# A nanobody against a glutaredoxin family protein

Our target is a glutaredoxin family protein from an Actinomycetota bacterium.

Target sequence: MGTTPPVTVYSLTTCGWSRKAKDYFRQRGIEAFVIEYDTAGPALQQKMSAEMRKEGADGFPFVRIGGRVVKGYDPAAYDRLLRGA

Starting nanobody, numbered sequentially along the chain: QVQLQESGGGLVQAGGSLRLSCAASGNTDNIYLMGWYRQAPGKERELVASISFDGSTLYADSVKGRFTISRDNAKNTVYLQMNSLKPEDTAVYYCAALAGKNPKFFGIFESAYNYWGQGTQVTVSS

Here is the predicted structure of the unmutated complex.
């Protein structure tokens, strides 16, 4: 059964914490949908920023697992949300 | 507590260069992110550049290729080298820092920073 919830990662290409978050999912065989904020065009950056502000997040990585947001690199939180899905 | 003091602002002709410095003092052992924001009259304050303790950087599109942020961890000082200055770079430049617990993230909004400098004026004449 495909039990892995959808994962989206908003990332900065130059951010070590963003890289660690991407590596976390890659190492577990989870295909995350990654958007690099620092290479996105202005319109997409605005949409990403609006979403982040709505969720109370103010930095990267911004990780959505299913319907829940984790602010920053927090593998324990990722583990909990992946198991509870 | 952390205090931030900007220096290096001034008047410069278009095409010229300036280097801003932001010296952090007080309890500086736990500074994880520092950055520069700017505000022109009648406009919102905007990110210019930021740098984390591990050396990761982010630049606003409008300054990429012209401005360089760097950090001297031994001096708790952040620099903004501003080259090829344009009149639209005219603004008050503010230093900001995130200090305390390591947040394991790179902040981009003003709300990510808990300490702010008083600002330094940069004026670029044509």

Every structure and binding outcome here is a computer prediction, not a measurement.

## CDR2 and CDR3

We begin with S56->Q + F109->Y in the binder, and the predicted verdict is much worse binding. In the starting design, our first incumbent, CDR2's S56 hydrogen-bonds to the backbone of target T14. CDR3's F109 lies against target S49, M52, R53, A57 and D58. The variant cannot be placed reliably, and we cannot separate the two changes.

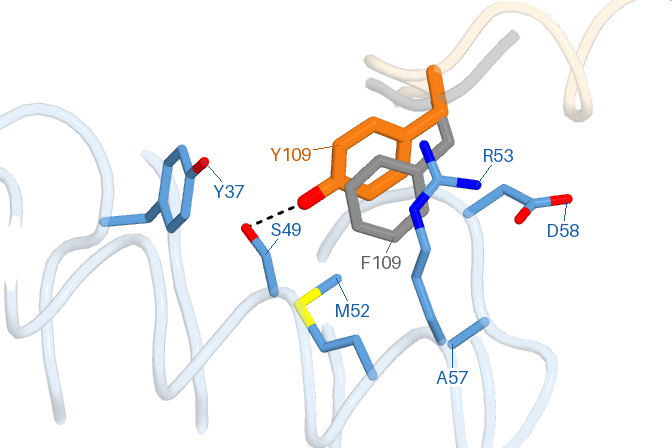
F109->Y near target Y37, S49, M52, R53, A57 and D58, with the old side chain gray, the new one orange and target residues blue. Throughout, dashed lines are the polar contacts of just the one model drawn; the text goes by what most predictions agree on, which may be fewer bonds.

G107->L, applied to the incumbent, yields a far looser predicted binder. This CDR3 glycine only grazes target D58 and G59, yet with leucine the binding geometry becomes uncertain. The loop may need glycine's backbone freedom, or lack room for a side chain.

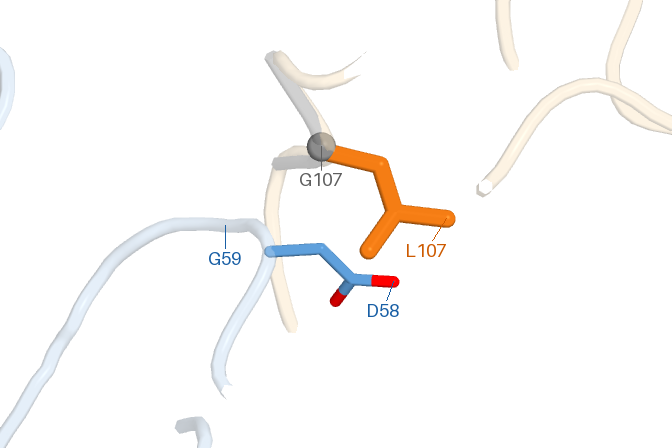
G107->L beside target D58 and G59.

With K104->V, engagement with the target likely fades. The binder's lysine rests on target W17 and Y73. Valine keeps the backbone hydrogen bond to Y73 but trades W17 for G72, and binder A112 loses its backbone bond to target D58. Lysine's long hydrocarbon stem probably reaches a tryptophan that valine cannot.

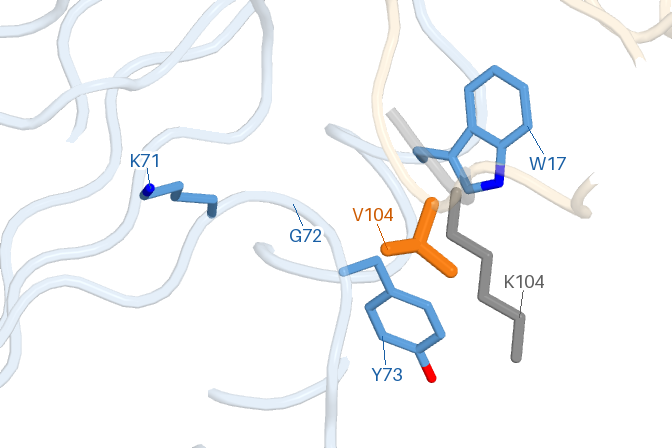
K104->V with target W17, K71, G72 and Y73.

The F106->I + I108->T variant is modelled to bind much less strongly than the incumbent. Binder F106 covers target L12 and C15, while I108 meets target Y37 and F60, and both bond to the target's backbone. No dependable arrangement emerges. Lost hydrophobic surface is a plausible cause, at either position or both.

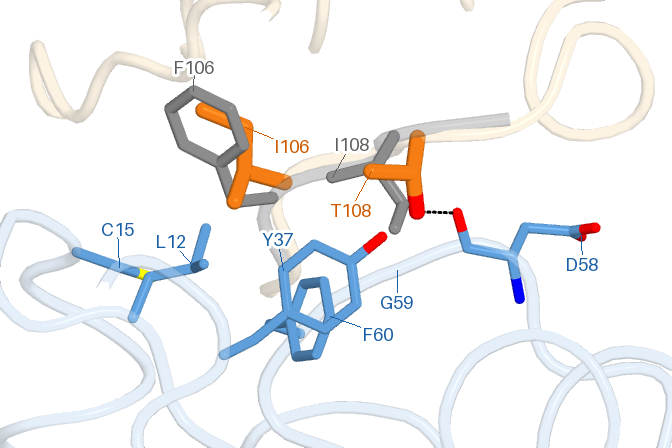
F106->I + I108->T near target L12, C15, Y37, D58, G59 and F60.

Now F106->G alone, and predicted binding worsens. The model no longer settles on a placement. Glycine could still make the backbone bond to target F60, but offers nothing to L12 and C15, which suggests that the binder's ring matters.

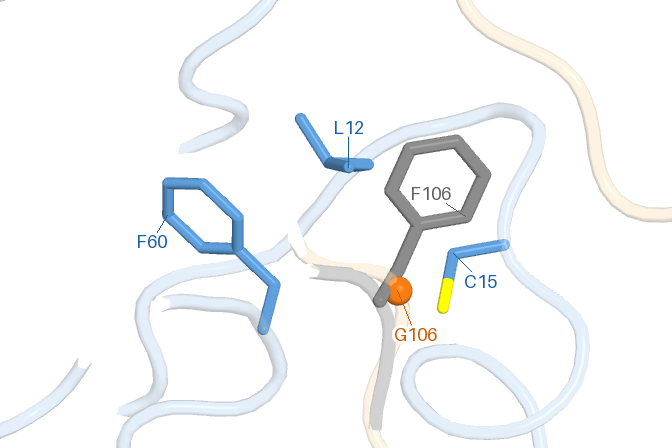
F106->G with target L12, C15 and F60.

D54->N + I108->Q yields a much looser binder in the prediction. CDR2's D54 only brushes target G16, whereas glutamine at 108 brings a polar amide to a spot beside the target's Y37 and F60 rings. That seems the likelier trouble, but the changes come together and leave no trustworthy structure.

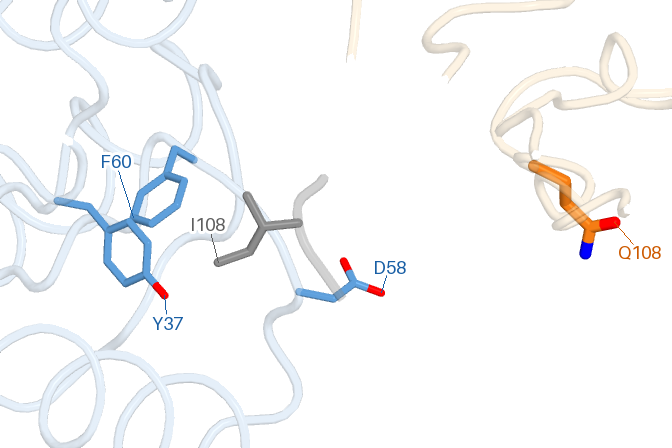
I108->Q, laid onto the earlier design's pose, with target Y37, D58 and F60.

## Beside the target's D58

With S111->V in CDR3, engagement likely drops sharply. The binder's serine hydrogen-bonds to target D58. Valine is bulkier and has no hydroxyl to offer, and its position on the target is unresolved.

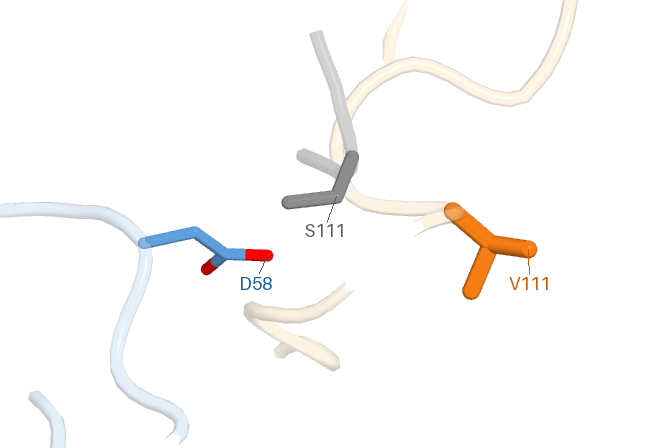
S111->V, laid onto the earlier design's pose, beside target D58.

The S111->D variant is expected to bind less strongly than the incumbent. Again the docking is uncertain, but a carboxylate next to the target's acidic D58 could well be repelled.

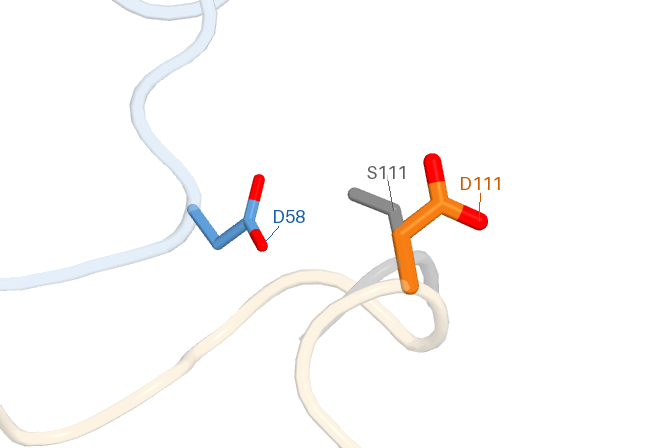
S111->D beside target D58.

For S111->W, the computed verdict is weaker binding, also without a reliable structure. Branched, acidic and aromatic replacements have now all lost ground. Each is larger than serine and lacks its hydroxyl, so I infer that a small, neutral, polar side chain suits this spot.

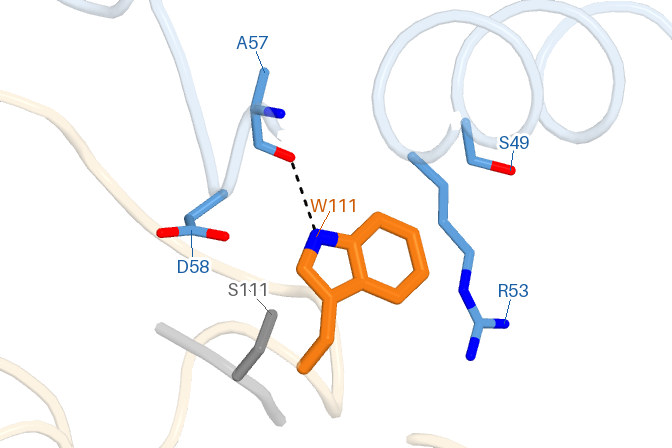
S111->W with target S49, R53, A57 and D58.

## The CDR3 aromatics and their neighbours

F106->Y yields a tighter predicted binder and becomes the incumbent. Tyrosine sits on target L12 and C15 and keeps the backbone bond to F60, just as phenylalanine does. The ring is preserved, but the contacts do not explain the gain.

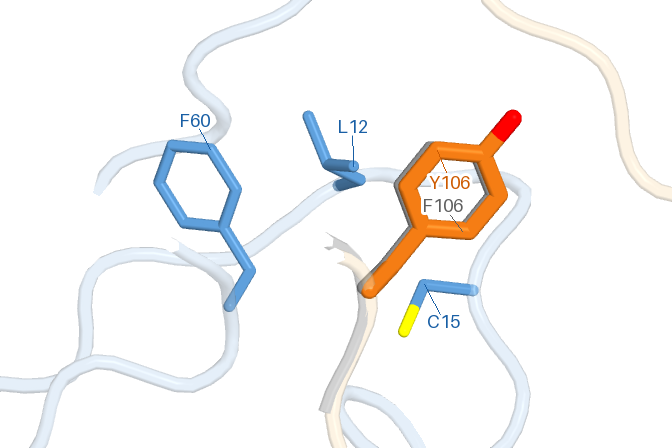
F106->Y with target L12, C15 and F60.

With K104->V + A112->T, engagement likely falls steeply. Binder K104 lies by target W17 and Y73, and A112 sits against target D58. The variant finds no convincing fit. Valine was unfavorable alone in the earlier background, and threonine may add crowding, though no trial isolates it.

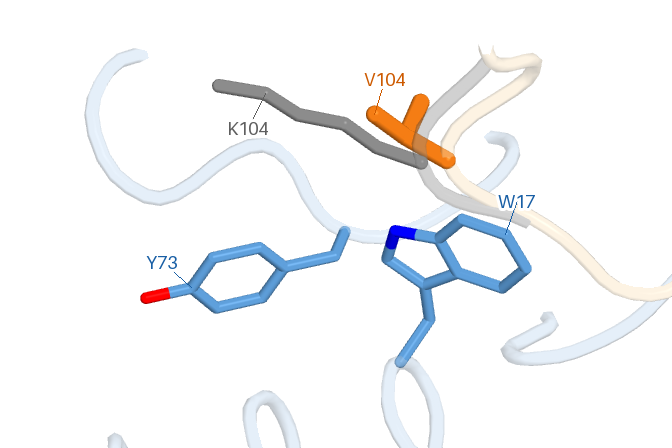
K104->V with target W17 and Y73.

The F109->R variant is predicted to bind far less strongly than the incumbent. The binder's phenylalanine nestles among target S49, M52, R53, A57 and D58, and with arginine we cannot say where the binder sits. A flexible, charged side chain probably replaces that nonpolar ring poorly, especially beside the positive R53.

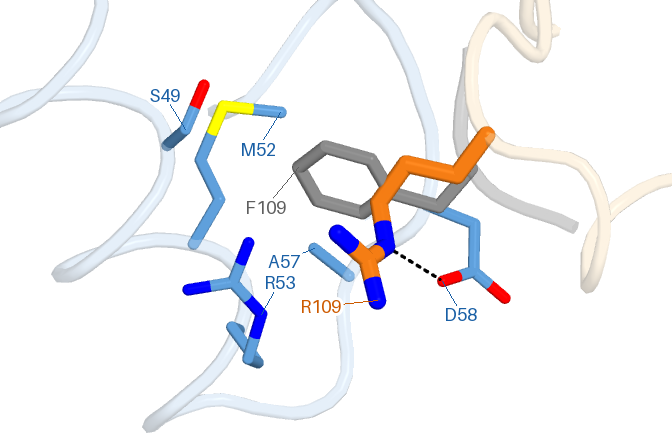
F109->R among target S49, M52, R53, A57 and D58.

For F105->T, the predicted verdict is greatly improved binding, and we carry it forward. The binder's phenylalanine presses on target D58 and G59. Threonine only skims those, along with W17, F60, K71 and G72. Binder S111 even loses its hydrogen bond to D58, so that bond appears dispensable. The contacts offer no clear explanation, but perhaps the large ring hindered the loop's seating.

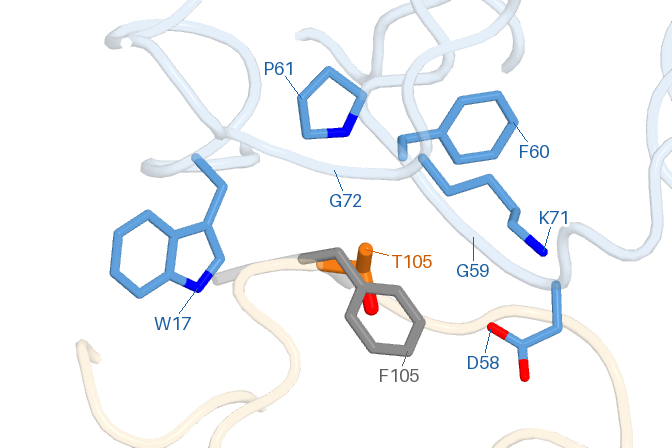
F105->T with target W17, D58, G59, F60, P61, K71 and G72.

T105->L yields a binder predicted to be about equivalent, so threonine stays. Leucine rests against target G72, and binder F109 regains a backbone bond to target D58. Since polar and nonpolar side chains do equally well, the earlier gain probably comes from removing the ring.

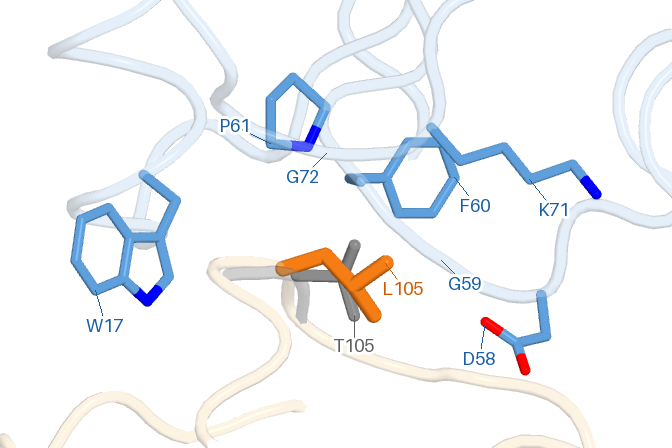
T105->L with target W17, D58, G59, F60, P61, K71 and G72.

## Around the target's G16, D58 and F60

With S56->D + I108->V, engagement likely intensifies, giving us a new incumbent. In CDR2, the hydrogen bond moves from the backbone of target T14 to that of G16, where aspartate could accept from an amide NH. In CDR3, valine gives up target Y37 but keeps F60 and the backbone bond to D58. Binder F109 also picks up target M52 and a backbone bond to D58. Neither change can claim the credit alone.

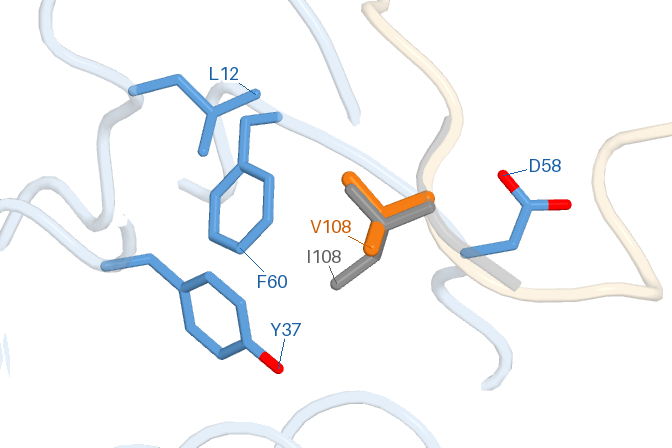
I108->V with target L12, Y37, D58 and F60.

The F109->Y variant is computed to bind much less strongly than the incumbent. The binder's tyrosine gains a hydrogen bond to target S49 and keeps hold of D58, but loses the packing against S49, M52 and R53. Making room for the hydroxyl seems to displace the ring, at a cost the new bond does not repay.

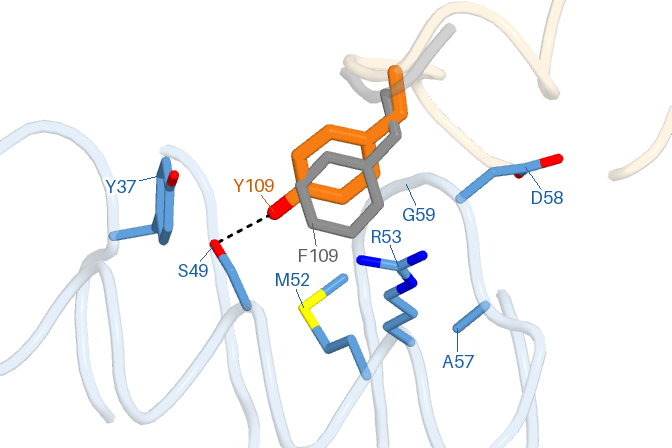
F109->Y with target Y37, S49, M52, R53, A57, D58 and G59.

For Y106->F, predicted binding holds about steady, and tyrosine stays. Both rings cover target L12 and C15 and keep the backbone bond to F60, while binder F109 adds a contact with target A57. Tyrosine's earlier advantage does not recur in this background, so the ring looks more important than the hydroxyl.

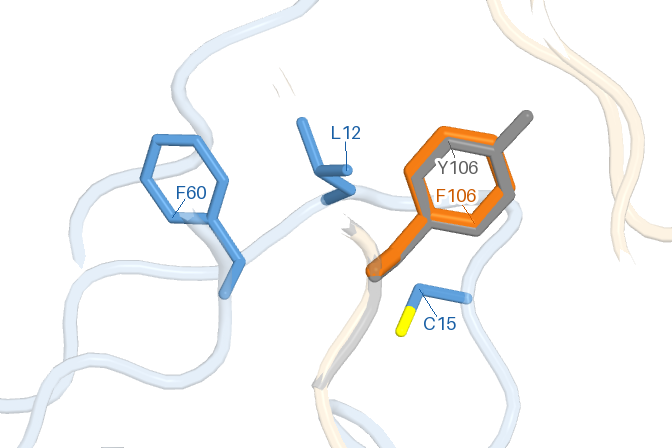
Y106->F with target L12, C15 and F60.

## What this target wants

The best design carries S56->D + F105->T + F106->Y + I108->V. It is predicted to bind far better than the start, with a confidently modelled interface.

Final sequence: QVQLQESGGGLVQAGGSLRLSCAASGNTDNIYLMGWYRQAPGKERELVASISFDGDTLYADSVKGRFTISRDNAKNTVYLQMNSLKPEDTAVYYCAALAGKNPKTYGVFESAYNYWGQGTQVTVSS

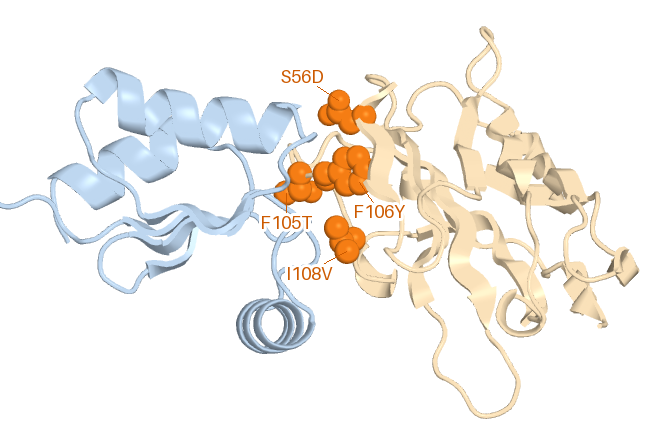
The whole final complex, with the target pale blue, the binder pale orange and the side chains that differ from the start as orange spheres.

The predictions favor a CDR3 that bonds backbone to backbone with the target: binder 104 to Y73, 106 to F60, and 108 and 109 to D58. On that frame, they favor lysine at 104 reaching target W17, an aromatic ring at 106 over L12 and C15, and phenylalanine at 109 against S49, M52 and R53. At 105, threonine or leucine is preferred to phenylalanine.

In CDR2, binder T57 bonds to target T14 and L58 rests on target L12. Aspartate at 56, bonding to target G16, is favored together with valine at 108 against target F60, though we have only seen them as a pair.

The predictions argue against tyrosine or arginine at binder 109, valine at 104, and removing the ring at 106. Polar replacements at 108 also look risky, though they only appear alongside other changes. Finally, the predictions favor keeping the binder small near target D58, with glycine at 107, serine at 111 and, less certainly, alanine at 112.